# An antibody Fv against a streptococcal DUF5082 protein

The target was a DUF5082 domain-containing protein from Streptococcus, possibly just one domain of it. Its site was a helical surface bearing charged, polar and hydrophobic side chains. All structures and outcomes here were computed predictions, and none came from an assay.

Target: MADSQNTIALRAEIAQVEKKLKALQAAGKGLGSVKNEIKETYEGGDAEDLYGNKYDEMKDDETKAIKEFKSNFDDKKSSMMEKIHSQERVLAYKLNSLNTQLRFSEIWDAITNK

Starting Fv: VH: QVQLQESGPGLVAPSQSLSITCTVSGFSLTFDIVNWVRQPPGKGLEWLGMISINGFTDYNSALKSRLSISKDNSKSQVFLKMNSLHTDDTARYYCARQYIYSLDYWGQGTTVTVSS VL: DIVLTQSPASLSASVGETVTITCRASGNIEDRLAWYQQKQGKSPQLLVYYADDLEDGVPSRFSGSGSGTQYSLKINSLQPDDFGSYYCQHSYSGYTFGGGTKLEIK

Structure prediction before any mutation:
């Protein structure tokens, strides 16, 4: 009861798609676990005395830059997650198509091989 | 925004046929597989069958002789027909979208009661 | 046909506990297994697909594991909102559901 070459080829292609899908899902899981724990306020620095007013201005500028970086990081993470999910849907569509073709090939093999 | 909605007859007599329509939105039946699942009152989930993007169907082997699934891609509708109804076909009937060996979106379901 | 045997059929646990529900297949299903939660009066909701991939929006305290014929759903730090019924489902040769597990909060 041997599978046809077409059935064997389809099973191999399905296995390749499943491998890519598992790798992509692992990448998404890894990215999802990355946390943005950057403080939004600057609390360091002892600019006592020499740069008092300039230090306060620099502290405000650094706090603003930190908030902008955190926002950009969150946006980039979100954009990358959307790209990962989009690729997962592409592979899921391909998997749906391949599994359908496999069912046809298996039915054909059963009809022709008994 | 993916949505599925079942519409069915409510009450049907034994030996008659059941027809349920699943109307989908937010995705295309040319790219996604739809499955039918039922749940008798107080009982578990029972898979009924599916229709692929190309119109290939597969059915629960215990029910295959009584089931027919079809679709109209342009109307975004999937149809379930079950013949020769019995009172134990009383259940809530769901349609659901297939995703990577799973059903990621479900309709709210429609209750069908088979009673004389 | 591959049969799924889900255990336990019912389970009582307290908030904050960790619970595990198991699903055993009568044959190798090659990780083609999903987990669903169904709250009373509602449609099922996908929790885990492809054995261990968490659906978007599902809290990380849920996790799936297993391979071959043995699969598990783990719920860490149980919350009041987690009570309901849980089902496993395979898609290896058609789609078959397990018998369900009713999770009740003590």
């Amino acid at each position: 009861m041997a599978d046809s070459q077409n059935t064997i080829a389809l099973r191999a292609e399905i296995a390749q798609v499943e491998k890519k899908l598992k790798a992509l899902q692992a990448a998404g899981k890894g990215l999802g676990s990355v946390k943005n724990e950057i403080k939004e306020t600057y609390e360091g620095g002892d600019a006592e005395d020499l740069y008092g007013n300039k230090y306060d201005e620099m502290k405000d500028d650094e706090t603003k830059a930190i908030k902008e970086f955190k926002s950009n990081f969150d946006d980039k993470k979100s954009s990358m997650m959307e790209k990962i999910h989009s690729q997962e849907r592409v592979l899921a569509y391909k998997l749906n198509s391949l599994n359908t073709q496999l069912r046809f090939s298996e039915i054909w093999d059963a009809i022709t091989n008994k | 925004q993916v949505q599925l909605q079942e519409s069915g007859p409510g009450l049907v007599a034994p030996s008659q046929s059941l027809s349920i329509t699943c109307t989908v939105s937010g995705f295309s039946l040319t790219f996604d597989i739809v499955n039918w699942v039922r749940q008798p009152p107080g009982k578990g989930l029972e898979w009924l069958g599916m229709i692929s993007i190309n119109g290939f169907t597969d059915y629960n082997s215990a029910l295959k002789s009584r089931l027919s699934i079809s679709k109209d891609n342009s109307k975004s509708q999937v149809f379930l027909k079950m013949n020769s109804l019995h009172t134990d076909d009383t259940a809530r009937y769901y349609c659901a979208r297939q995703y990577i060996y799973s059903l990621d979106y479900w309709g709210q379901g429609t209750t069908v009661t088979v009673s004389s | 046909d591959i049969v799924l045997t889900q255990s336990p059929a019912s389970l009582s646990a307290s908030v904050g506990e960790t619970v595990t529900i198991t699903c055993r297949a009568s044959g190798n299903i090659e990780d083609r297994l999903a987990w669903y939660q169904q709250k009373q009066g509602k449609s099922p909701q996908l929790l885990v697909y492809y054995a261990d991939d968490l659906e978007d929006g599902v809290p990380s305290r849920f996790s799936g594991s297993g391979s071959g014929t043995q699969y598990s759903l783990k719920i860490n730090s149980l919350q009041p909102d987690d009570f309901g019924s849980y089902y496993c489902q395979h898609s290896y040769s058609g789609y078959t559901f397990g018998g369900g597990t009713k999770l009740e909060i003590k």

Numbering ran sequentially along each chain, not by an antibody scheme. Binder residues are marked VH or VL, and unmarked residues belong to the target. Each mutant was made from, and compared with, the best design so far, called the incumbent.

## CDR-H3 and the VL framework

VH R97→M removed a positive charge that lay close to the target's positive R89. The mutant ranked lower, and no reliable binding pose emerged. Relieving repulsion might have been expected to help, so the contacts did not explain this; the arginine perhaps supported the loop's shape.

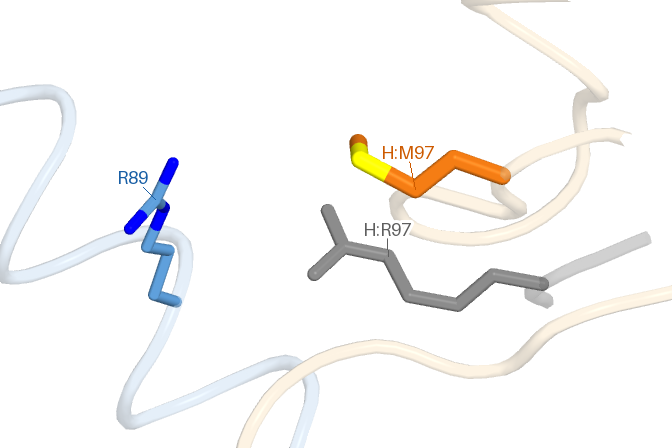
VH R97→M beside R89, with the old side chain in gray, the new one in orange and the target in blue. Throughout, dashed lines are the polar contacts of just the one model drawn; only those that persist from model to model count as bonds in the text.

VL Y49→F took the hydroxyl off a framework tyrosine that only grazed Q25 and E88. The ranking hardly moved. The phenylalanine rested against Q25, suggesting that the ring alone sufficed.

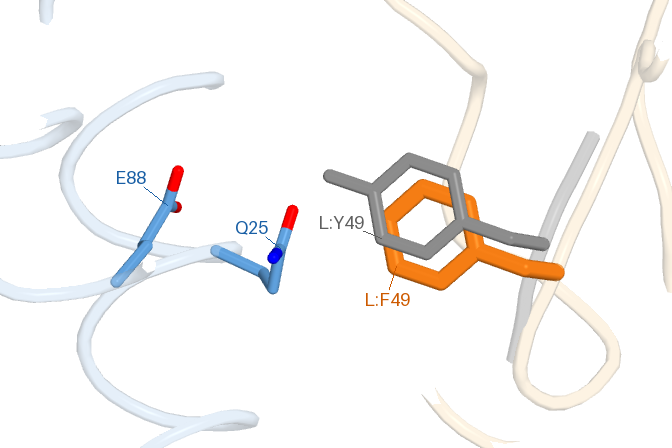
VL Y49→F near Q25 and E88.

VH Y101→G deleted a side chain that hydrogen-bonded to E18 and lay against both E18 and L95. The predicted effect was strongly negative, and the model could not place the Fv with confidence. Tyrosine probably suited this spot by offering a hydroxyl to the acid and a ring to the leucine. Glycine offered neither and may also have loosened the loop.

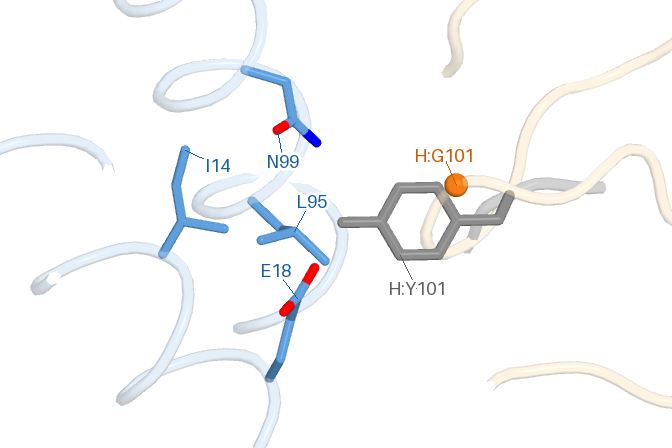
VH Y101→G with I14, E18, L95 and N99.

## CDR-H1, CDR-H2 and two VL positions

One mutant combined VH F56→I with VL R32→E. The phenylalanine had covered R103, F104 and I107, while the arginine had formed a salt bridge with E18. The pair ranked far lower and yielded no dependable pose. Facing E18 with another acid plausibly caused repulsion, and isoleucine lacked a broad aromatic face, but the two effects could not be separated.

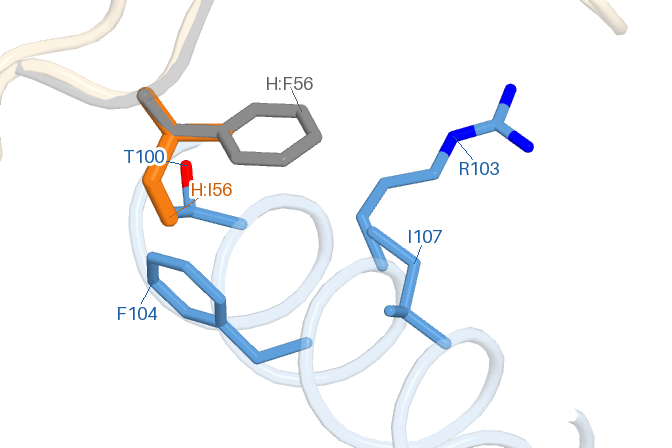
VH F56→I, laid onto the earlier design's pose, with T100, R103, F104 and I107.

VH F31→R came together with VH S52→D. The phenylalanine had leaned on Y93, and the serine had scarcely reached T100. This mutant ranked higher and became the incumbent. VH R31 kept the Y93 contact and added a backbone hydrogen bond with N96, while VH D52 sat against T100 and hydrogen-bonded to it. Either mutation could have contributed.

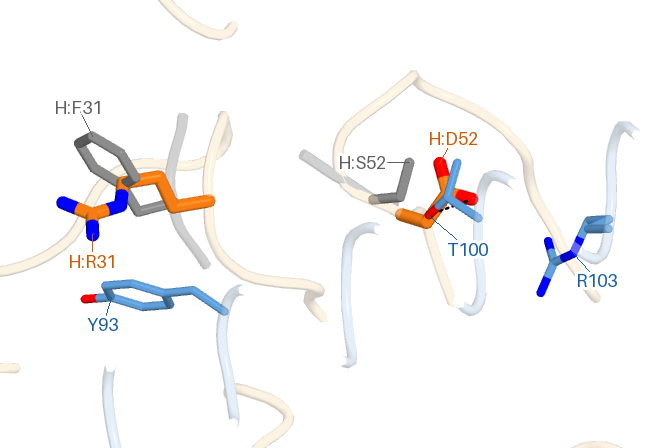
VH F31→R and VH S52→D with Y93, T100 and R103.

VH D52→S then reverted the residue bonded to T100, leaving VH R31 in place. The predicted effect was negative. Serine again made only marginal contact with T100, probably because it was too short. This isolated a benefit from the aspartate, although the arginine's share remained unknown.

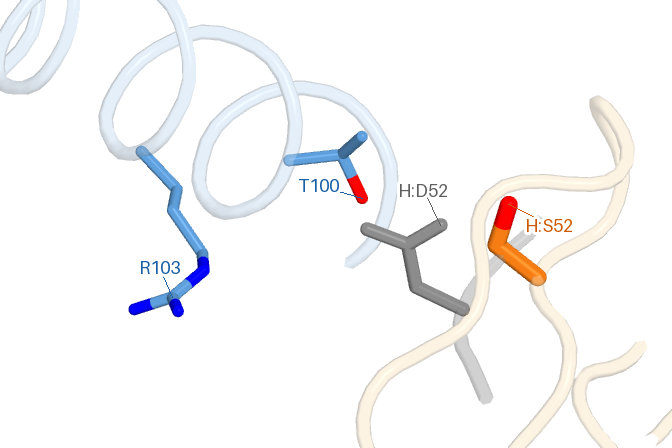
VH D52→S near T100 and R103.

VH N54→A shortened another residue lying against T100. The predicted effect was positive, and the mutation was carried forward. Alanine barely met T100, while across the interface VL Y49 gained a hydrogen bond to Q25. Removing the amide may have eased crowding and let the Fv settle differently.

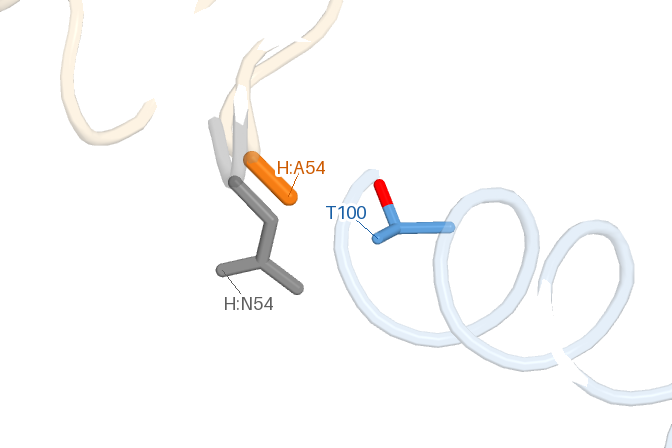
VH N54→A beside T100.

VH D32→Y was paired with VL Y49→D. The aspartate, salt-bridged to R89 in the starting design, now just brushed Y93 and N96; the tyrosine lay against Q25 and hydrogen-bonded to it. The mutant ranked far below the incumbent, with no trustworthy pose. Added bulk in CDR-H1 could have been responsible, as could trading the VL ring for an acid near E88.

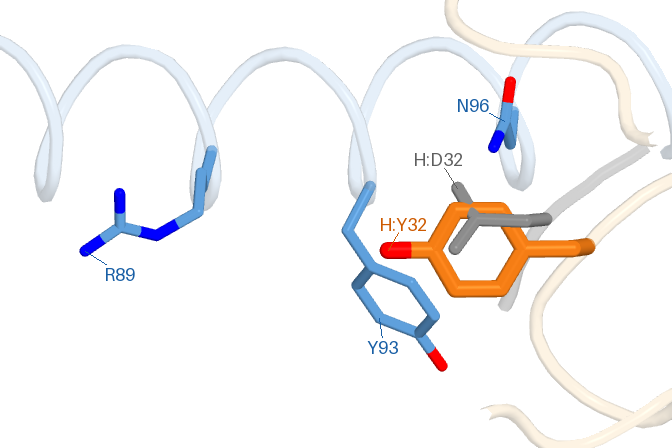
VH D32→Y with R89, Y93 and N96.

VH D52→H put an imidazole in place of the carboxylate bonded to T100. The predicted effect was neutral. Histidine lay against T100 and R103, and VH Y99 gained a hydrogen bond to E88, but the bonds from VH Y101 to N99 and VL Y49 to Q25 disappeared. Position 52 apparently did not require a negative charge.

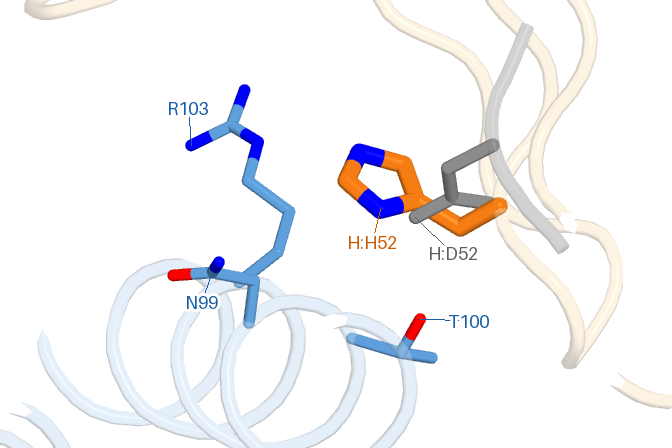
VH D52→H with N99, T100 and R103.

## CDR-L2 and CDR-H2, on opposite flanks

VL D56→E lengthened an acid that only skimmed H85. It ranked level with the incumbent. Glutamate made equally little contact, as befitted a peripheral position, and small shifts elsewhere brought no net gain.

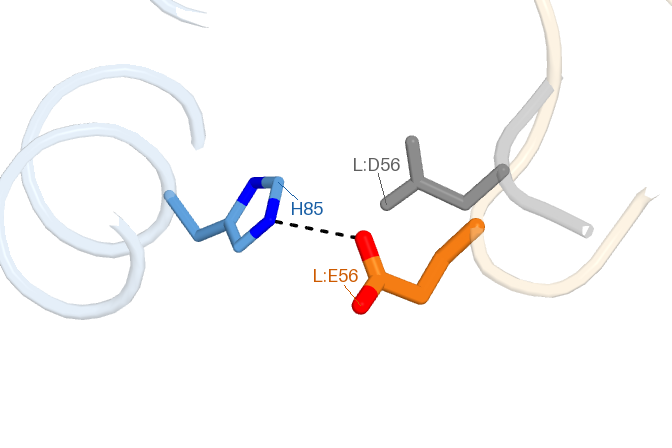
VL D56→E near H85.

VL Y49→F was tried again, now that the tyrosine both touched Q25 and hydrogen-bonded to it. Once more the ranking was essentially unchanged. Phenylalanine kept the contact without the bond, so the hydroxyl seemed dispensable in both backgrounds.

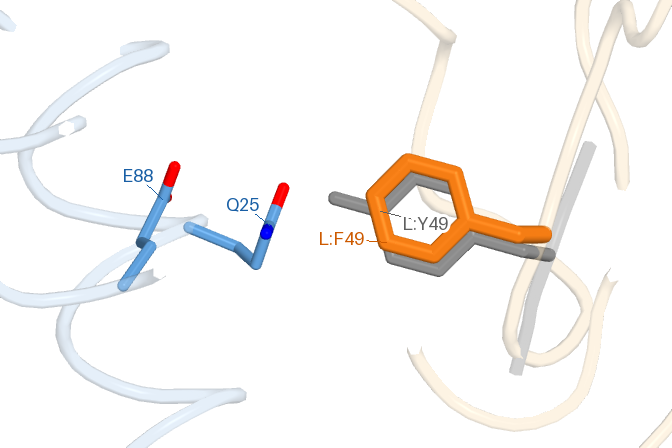
VL Y49→F with Q25 and E88.

VH D52→S was also repeated, removing the side chain bonded to T100 with VH A54 now present. The mutant ranked lower. Serine touched T100 but made no hydrogen bond, and both VH R31's backbone bond to N96 and VH I53's contact there were lost. A new salt bridge from VL D52 to K29 evidently did not compensate.

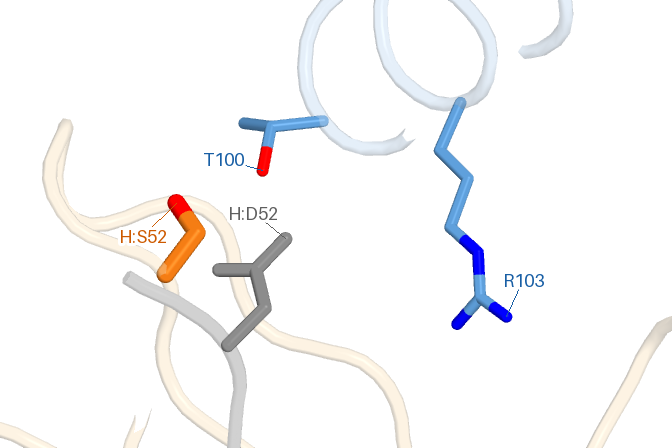
VH D52→S with T100 and R103.

VL D53→L replaced an aspartate that, in this incumbent, formed a salt bridge with K22. The predicted effect was negligible. Leucine lay against Q25 instead, so either the bridge was worth little or the new contact offset its loss.

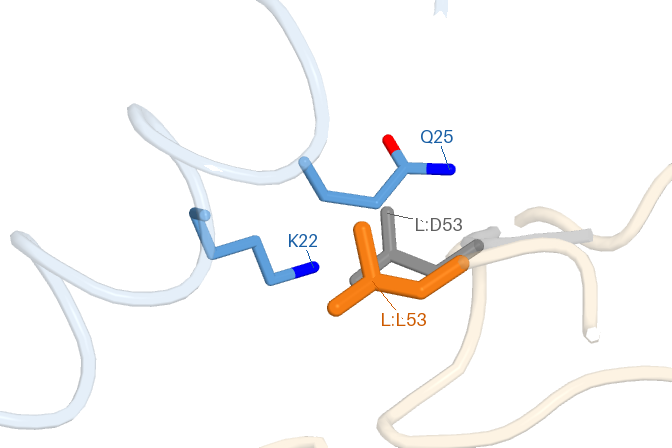
VL D53→L with K22 and Q25.

VH F56→H placed a smaller, more polar ring where phenylalanine touched T100, R103 and F104. The mutant ranked about the same. Of those contacts histidine kept only F104, while VH D52 gained a salt bridge with R103. A flat ring against F104 may have been enough, with the neighbouring acid making up the difference.

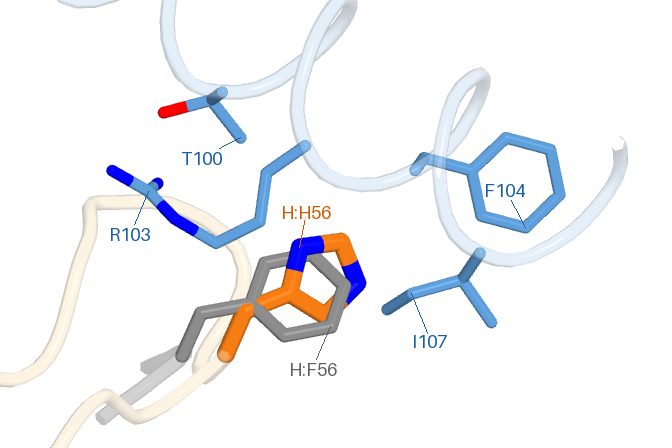
VH F56→H with T100, R103, F104 and I107.

VH D52→E added a methylene to the acid bonded to T100. The ranking held steady. Glutamate exchanged that bond for a salt bridge with R103. Aspartate, histidine and glutamate thus performed alike, suggesting that a polar side chain larger than serine could serve by engaging either T100 or R103.

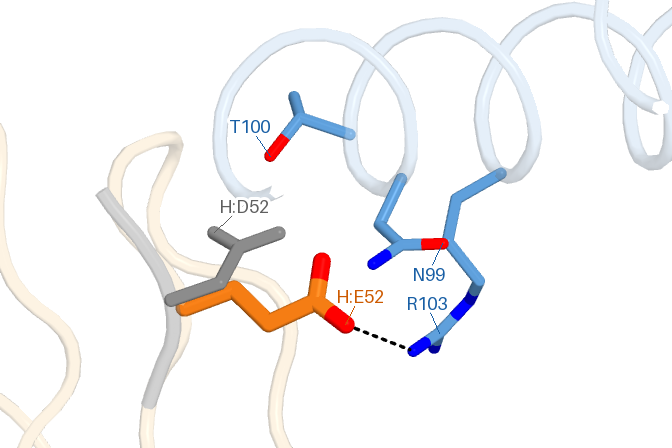
VH D52→E with N99, T100 and R103.

VL D53→A cut the aspartate paired with K22 down to a methyl group. It ranked higher and took over as the incumbent. Alanine sat against Q25, VH I53 reached T100, and VH Y99 touched and hydrogen-bonded to E88. The bonds from VH Y101 to N99 and VL Y49 to Q25 were lost. Since leucine had also removed the charge without helping, small size probably mattered, although the contacts did not settle why.

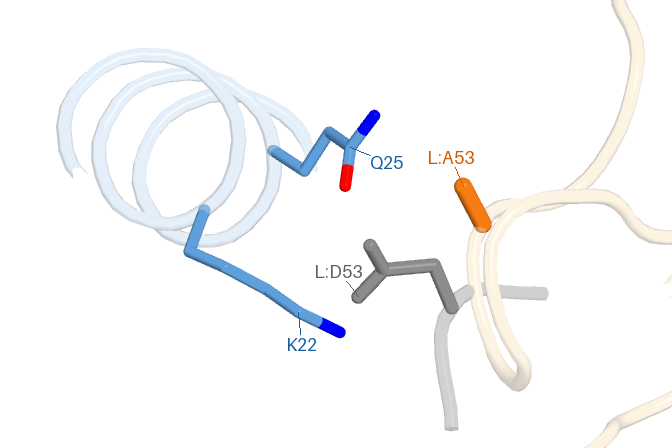
VL D53→A with K22 and Q25.

VL E55→A removed an acid with no consistent target contact. No appreciable effect was predicted. Alanine made no steady contact either, so the position probably contributed little to the interface.

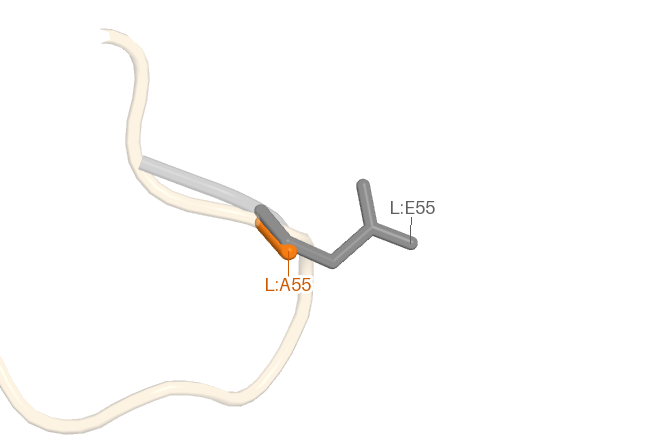
VL E55→A, with no target residue close enough to be drawn.

## The whole interface

The best design carried VH F31→R, VH S52→D, VH N54→A and VL D53→A. It ranked far higher than the starting Fv, and its interface was predicted with moderate confidence.

Final Fv: VH: QVQLQESGPGLVAPSQSLSITCTVSGFSLTRDIVNWVRQPPGKGLEWLGMIDIAGFTDYNSALKSRLSISKDNSKSQVFLKMNSLHTDDTARYYCARQYIYSLDYWGQGTTVTVSS VL: DIVLTQSPASLSASVGETVTITCRASGNIEDRLAWYQQKQGKSPQLLVYYADALEDGVPSRFSGSGSGTQYSLKINSLQPDDFGSYYCQHSYSGYTFGGGTKLEIK

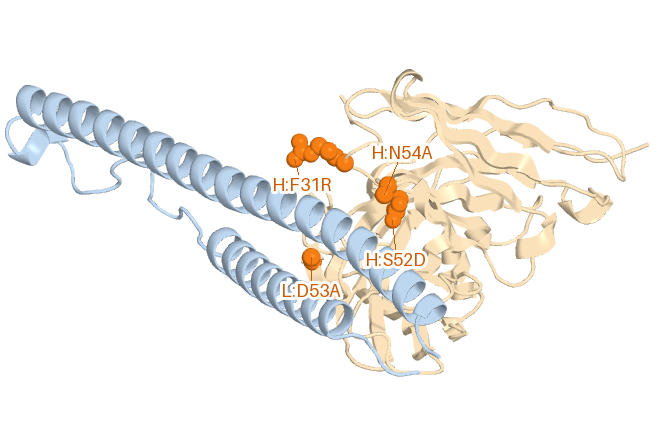
The final complex, with the target in pale blue, the binder in pale orange and the side chains that differ from the start as orange spheres.

In this model, CDR-H3 held the middle of the site, with VH Y99 on E88, R89 and A92, VH I100 on L21, E88 and A92, and VH Y101 on E18 and L95. On one flank, VH R31 met Y93, VH I33 and VH I53 met N96, and VH F56 covered the patch around F104. Complementary charges lined the interface: VL R32 with E18, VL D31 with K22, VL D52 with K29 and VH D58 with R103. Many of these residues were never varied, so their roles rested on modelled contacts alone.

The predictions favored keeping tyrosine at VH 101 and arginine at VH 97, placing aspartate, glutamate or histidine at VH 52, and using small alanines at VH 54 and VL 53. Either ring tested served at VH 56 and at VL 49, while VL 55 and VL 56 tolerated the mutations tried. The predictions disfavored glycine at VH 101, methionine at VH 97 and serine at VH 52. They also weighed against two combinations whose members were never tested alone: VH I56 with VL E32, and VH Y32 with VL D49.